# Side-chain swaps in a minibinder for Candida FMC1

Target, the mitochondrial ATP synthase assembly factor FMC1 from Candida: MSIFTKQFPNLKQLQKNITQELLKYENSTARSLSKAELEKTRTYYNYLKKVKLSKGEISAIKDIDTKLADLSKDKFQHQAELQNKNSLNGITENITNEKLPHEYKLNNLNNVHQYLKNQREYFELLTRYNPGLLMSQADNVSKTANKVGLEVPN

Starting binder, 90 residues: HHSFQMQLMHQIAVYMMKIQYKNPERTIKLDYKIWKEVNEEELKDLEEKDKGGELAGEIEAKKEEMERGKKEYERLMKENRAIQKILAKQ

Modelled complex:
């Protein structure tokens, strides 16, 4: 086995790694939203069922039970949406087109990748060991935006 | 001073914020839909119980509440879309 086959991340690999962290953020956000919407809809249908029972409208209950059953089949599976594809493509193009010394570019990309990875892993550790403690990824985005002078509206 | 790292982090922050502000639009729409349907059911119940105008004041108050809720929904949607427009210019 050759010790010289070990490779450090190159520009293309770092670009891919950064892109993957951004897609993980988008997918995680989409899953959280879908879960919240499902729970709100389930709560509403249960309320509506209670109202219809109190009024004796038994035929409407069958329709509500069907809708509740359909919600139970819809797990928290979610695919990444490409709604922000233009923004993501712009980031990858700027990485590719930047005219800086190669080693300086790699160091900056590595710092960005490690920052994104560390923030995601830190959040995952917090939620794993403290299931009742949820820290919003929006707070992490606000911290990043403040560092680059972009204000986050309240 | 715009270093490469700082410029890249700015673009990433814009990407993340676009995702965060698109999600509130969906939430505002769902919350309003549910709130509207609940209040429409309550208004219908008041109108069915209203014999000879005894509940006219409660019916009018409910209608005024529903109009205020609709205006609040429109305000929230307008604000969210304005933020999305600002982010699109980044």

The modelled site was long and mostly helical. The binder's first helix ran from a largely hydrophobic target surface around Ile95, Leu109 and Val112, past Leu22 and Tyr25, to a charged stretch including Glu37, Lys40 and Lys52. All structures were computed, and each swap's effect was judged from the predicted interface rather than measured.

## Arginine in place of Lys22, leucine in place of Ile83

In the starting binder, the first lead, Lys22 grazed target Gln83 and Ile83 rested on target Pro153. This variant was predicted to bind worse. Arg22 packed against Gln83, but Leu83 had no stable contact, and binder Tyr15 lost target Ile91. Those losses may have outweighed the gain.

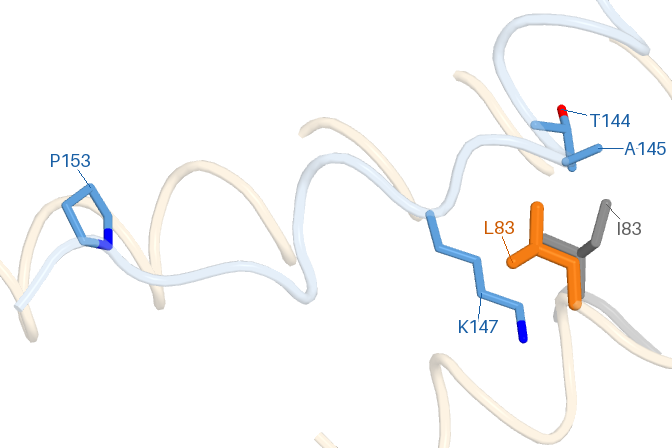
Leucine in place of Ile83 near target Pro153, with the old side chain gray, the new one orange and target residues blue. Dashes in these pictures mark polar contacts in a single prediction; a bond that most other predictions lack is treated as absent in the text.

## Valine in place of Ala13, histidine in place of Gln20

Ala13 touched target Ala145, while Gln20 hydrogen-bonded to target Tyr25 and lay against Ala138. Predicted affinity held level. Val13 added target Thr144, and His20 kept the hydrogen bond while reaching target Gln137 and Val141. The extra packing brought no evident benefit, and neither swap was kept.

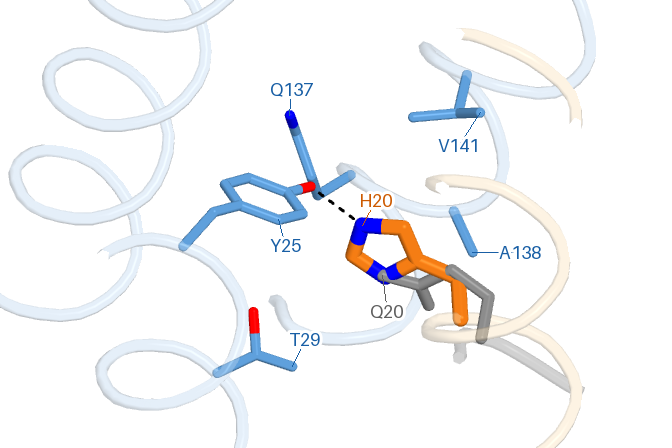
Histidine in place of Gln20, near target Tyr25, Gln137 and Val141.

## Serine in place of Ala13, arginine in place of Tyr15

Ala13 had its single contact, whereas Tyr15 sat among target Leu22, Asn84, Ser87, Leu88 and Ile91 and hydrogen-bonded to Glu26. The pair was expected to reduce affinity. The binder shifted, Ser13 lost its partner, and Arg15 retained only Leu88. A flexible, charged chain probably filled this partly hydrophobic site less well than a ring, though serine may have contributed.

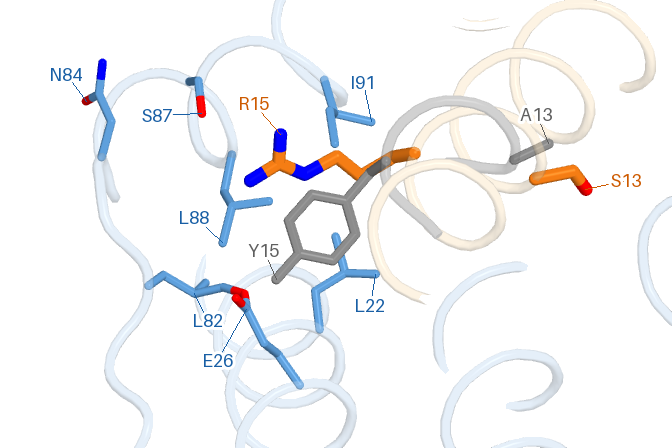
Arginine in place of Tyr15 and serine in place of Ala13, with target Leu22, Glu26 and Leu88.

## Alanine in place of Arg26, valine in place of Leu30, aspartate in place of Glu37

Arg26 touched target Leu33 and formed a salt bridge with target Glu37. Leu30 packed against target Glu37 and Lys40, and the binder's own Glu37 hydrogen-bonded to target Tyr44. Predicted affinity fell sharply, and no reliable binding arrangement emerged. Shortening three side chains together plausibly removed too much support.

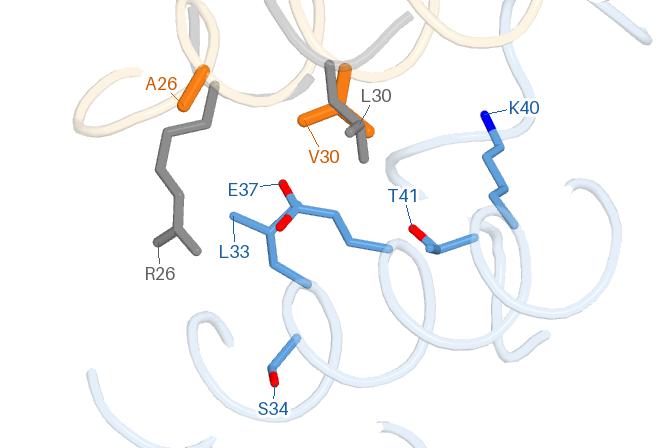
Alanine in place of Arg26 and valine in place of Leu30, near target Leu33, Glu37 and Lys40.

## Glutamate in place of Tyr21, methionine in place of Ile83

Tyr21 brushed target Val152 and Pro153, the proline that Ile83 also touched. The result was a predicted loss. Neither replacement held a contact, and binder Met17 lost Val152. Glutamate likely suited this nonpolar patch poorly, and methionine, like leucine, failed to reproduce isoleucine's packing.

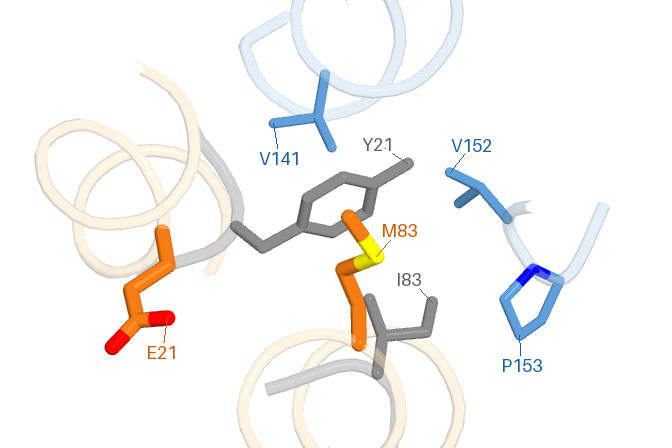
Glutamate in place of Tyr21 and methionine in place of Ile83, near target Val152 and Pro153.

## Histidine in place of Lys18, leucine in place of Tyr21

Lys18 hydrogen-bonded to target Ser87, and Tyr21 lay lightly on target Val152 and Pro153. Binding was predicted to weaken. His18 packed on target Asn84 and Leu21 on target Val141, which perhaps could not offset losing the Ser87 bond and binder Met17's contact with Val152.

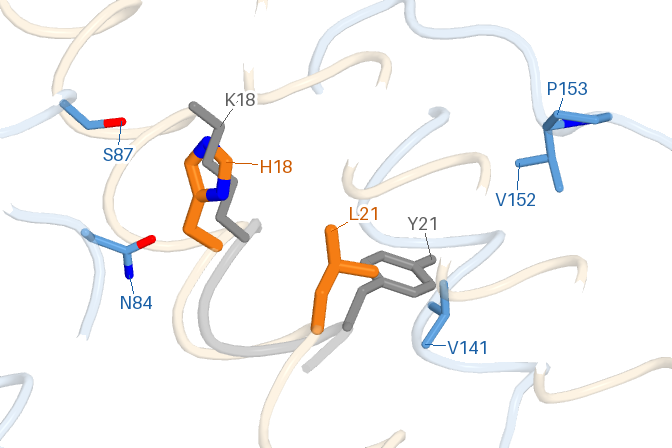
Histidine in place of Lys18 and leucine in place of Tyr21, near target Asn84, Ser87 and Val141.

## Tyrosine in place of Phe4, arginine in place of Lys18

Phe4 nestled among target Ile95, Glu98, Leu100, Lys105, Asn108 and Leu109, while Lys18 bonded to target Ser87. Predicted affinity dropped. The binder moved, Tyr4 kept only Glu98, and Arg18 merely skimmed target Asn84. The pocket may have had no room for a hydroxyl, but the lost Ser87 bond could also have mattered.

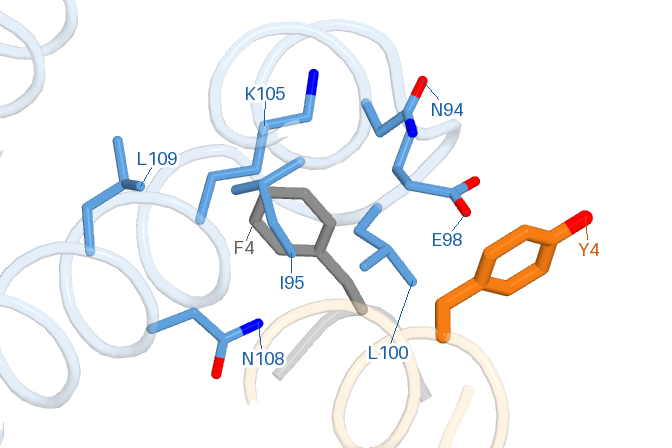
Tyrosine in place of Phe4, among target Ile95, Glu98, Leu100 and Leu109.

## Phenylalanine in place of Leu8, leucine in place of Ile12, lysine in place of Asp31

Leu8 contacted target Ile95 and Val112, Ile12 met target Leu22 and Leu116, and Asp31 paired with target Lys40. A large predicted loss followed, with no dependable placement of the binder. Crowding at the hydrophobic positions and repulsion between Lys31 and Lys40 were both plausible causes.

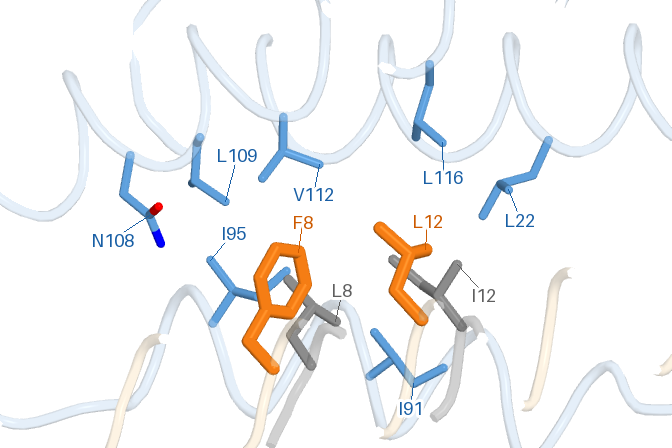
Phenylalanine in place of Leu8 and leucine in place of Ile12, near target Leu22, Ile95, Val112 and Leu116.

## Glycine in place of Glu37, leucine in place of Asn39

Binder Glu37 hydrogen-bonded to target Tyr44, and Asn39 had no lasting contact. This variant was predicted to bind better and became the current lead. Gly37 only grazed Tyr44 and Leu39 made no stable contact, but binder Glu48 gained a salt bridge to target Lys55, and binder Met9 reached target Val148. A subtle resettling of the helix may have helped.

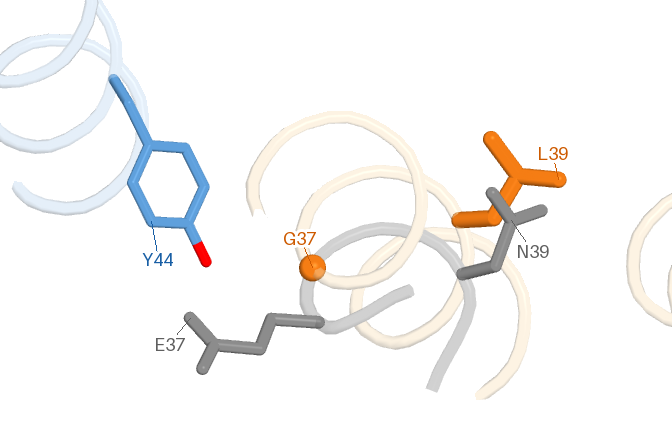
Glycine in place of Glu37 and leucine in place of Asn39, with target Tyr44.

## Lysine in place of Asn23, glutamine in place of Leu30

Asn23 lay against target Leu33, and Leu30 against target Glu37 and Lys40. Relative to the new lead, predicted affinity fell. Lys23 added target Thr29, while Gln30 kept the packing and hydrogen-bonded to target Thr41 and the Glu37 backbone. Binder Met6 lost target Val148, but the contacts offered no clear explanation.

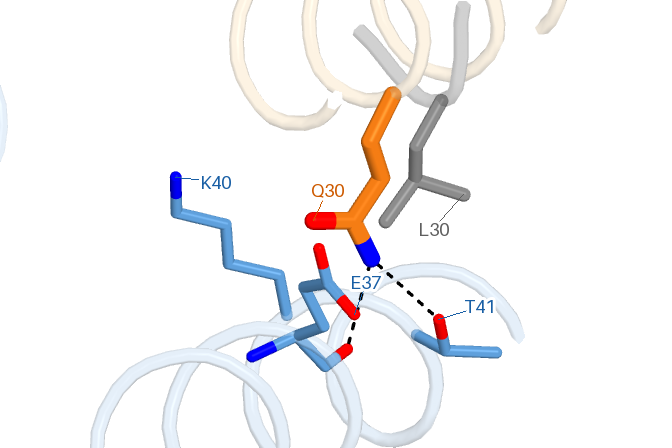
Glutamine in place of Leu30, beside target Glu37, Lys40 and Thr41.

## Methionine in place of Phe4, lysine in place of Met16, leucine in place of Glu41

Phe4 filled its pocket, Met16 touched target Tyr25 and Val141, and Glu41 met target Leu48 and paired with Lys52. The combination was expected to reduce affinity. The binder shifted, and Met4 lost target Glu98 and Leu109. Lys16 traded Val141 for a hydrogen bond to target Gln119, while Leu41 gave up the salt bridge. Any of these could have been costly.

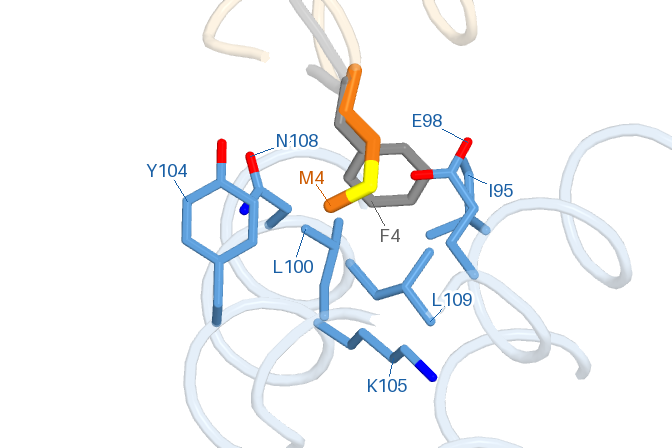
Methionine in place of Phe4, among target Ile95, Leu100, Asn108 and Leu109.

## Glutamate in place of Gln5, lysine in place of Gln20, alanine in place of Pro24

Gln5 touched target Asn108 and hydrogen-bonded to Asn111. Gln20 bonded to target Tyr25 and packed on Gln137 and Ala138, while Pro24 had no regular partner. Predicted affinity rose, and all three swaps joined the current lead. Yet both hydrogen bonds disappeared, as did several contacts with target Val148 and Leu150. Ala24 made no stable contact, but replacing a mid-helix proline may have steadied the backbone.

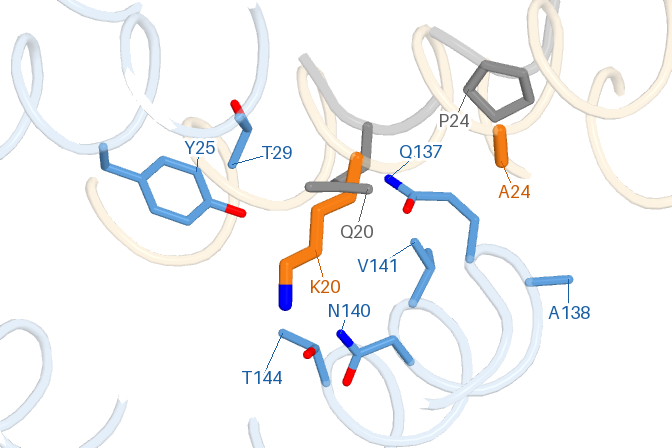
Lysine in place of Gln20 and alanine in place of Pro24, near target Tyr25 and Gln137.

## Glutamine in place of Leu30, alanine in place of Glu64

Leu30 still packed on target Glu37 and Lys40, and Glu64, on the second helix, had no steady contact. Predicted binding stayed about the same, so the lead stood. Gln30 again formed its two hydrogen bonds, perhaps only repaying the cost of removing water from its amide. Ala64 found no partner.

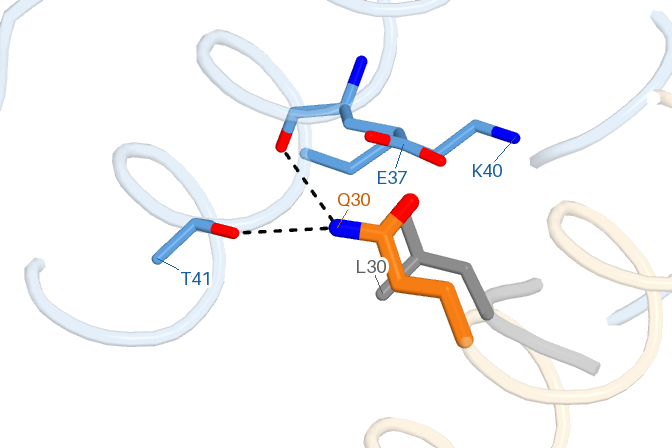
Glutamine in place of Leu30, with target Glu37, Lys40 and Thr41.

## Glutamine in place of Glu5, glutamine in place of Leu30, phenylalanine in place of Trp35

Glu5 touched target Asn108, Leu30 had its usual partners, and Trp35 had none. No appreciable gain or loss was predicted. Gln5 recovered the bond to target Asn111, Gln30 bonded as before, and Phe35 brushed target Val148. These additions apparently counted for little.

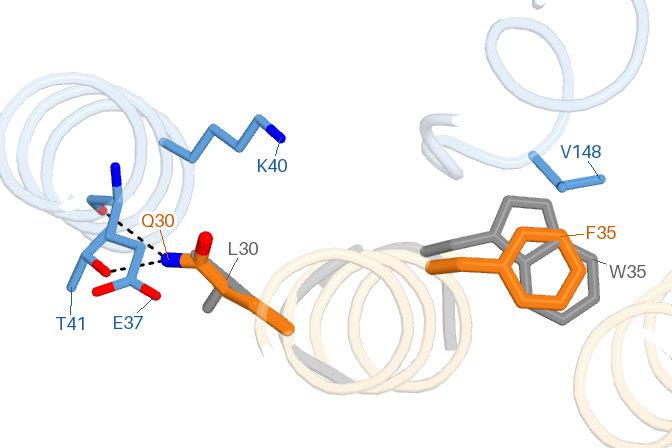
Glutamine in place of Leu30 and phenylalanine in place of Trp35, with target Glu37, Thr41 and Val148.

## Glutamine in place of Glu5, lysine in place of Ala24, glutamine in place of Leu30

Glu5 and Leu30 had the same contacts as before, and Ala24 had no stable partner. Predicted affinity was essentially unchanged. Both glutamines formed their hydrogen bonds, and Lys24 stayed unengaged. Gln30's repeated tolerance suggested that Lys23 caused the earlier predicted loss, although the lead had since changed.

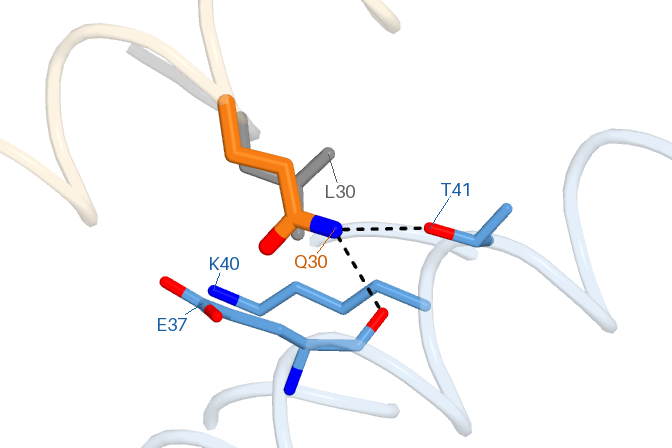
Glutamine in place of Leu30, next to target Glu37, Lys40 and Thr41.

## The final design

The best design carried Glu5, Lys20, Ala24, Gly37 and Leu39. It had a confidently modelled interface and was predicted to bind far better than the start.

Final binder: HHSFEMQLMHQIAVYMMKIKYKNAERTIKLDYKIWKGVLEEELKDLEEKDKGGELAGEIEAKKEEMERGKKEYERLMKENRAIQKILAKQ

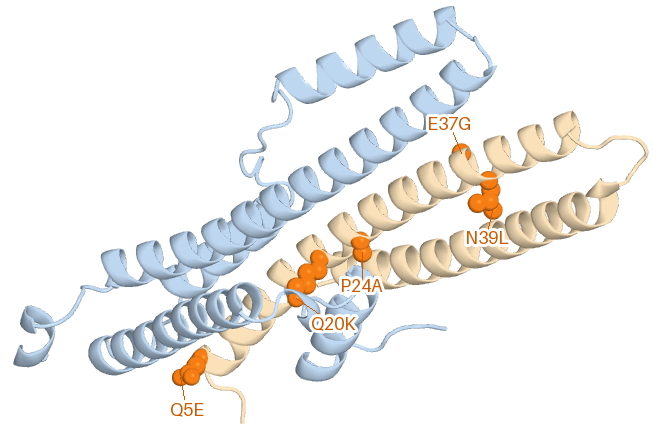
The final complex, with the target pale blue, the binder pale orange and side chains differing from the start as orange spheres.

## What the target wanted

The predictions favored one long binder helix with hydrophobic Phe4, Leu8, Met9 and Ile12 against the target surface spanning Ile95, Leu109, Val112 and Leu116. Tyr15 supplied a ring for target Leu22 and Leu88 and a hydroxyl for Glu26, while binder Met16 and Ile19 covered target Tyr25, and Ile34 and Val38 covered Tyr44. Binder Gln11 and Lys18 hydrogen-bonded to target Asn94 and Ser87. Charges were complementary: binder Arg26, Asp31, Glu41 and Glu48 paired with target Glu37, Lys40, Lys52 and Lys55, respectively.

Because swaps came in groups, individual effects remained uncertain. The predictions nevertheless argued against reshaping the hydrophobic anchors, replacing Lys18 or Ile83, and removing or reversing the paired charges. They leaned toward a helix without Pro24, and showed no clear reward for extra hydrogen bonds at binder positions 5 and 30.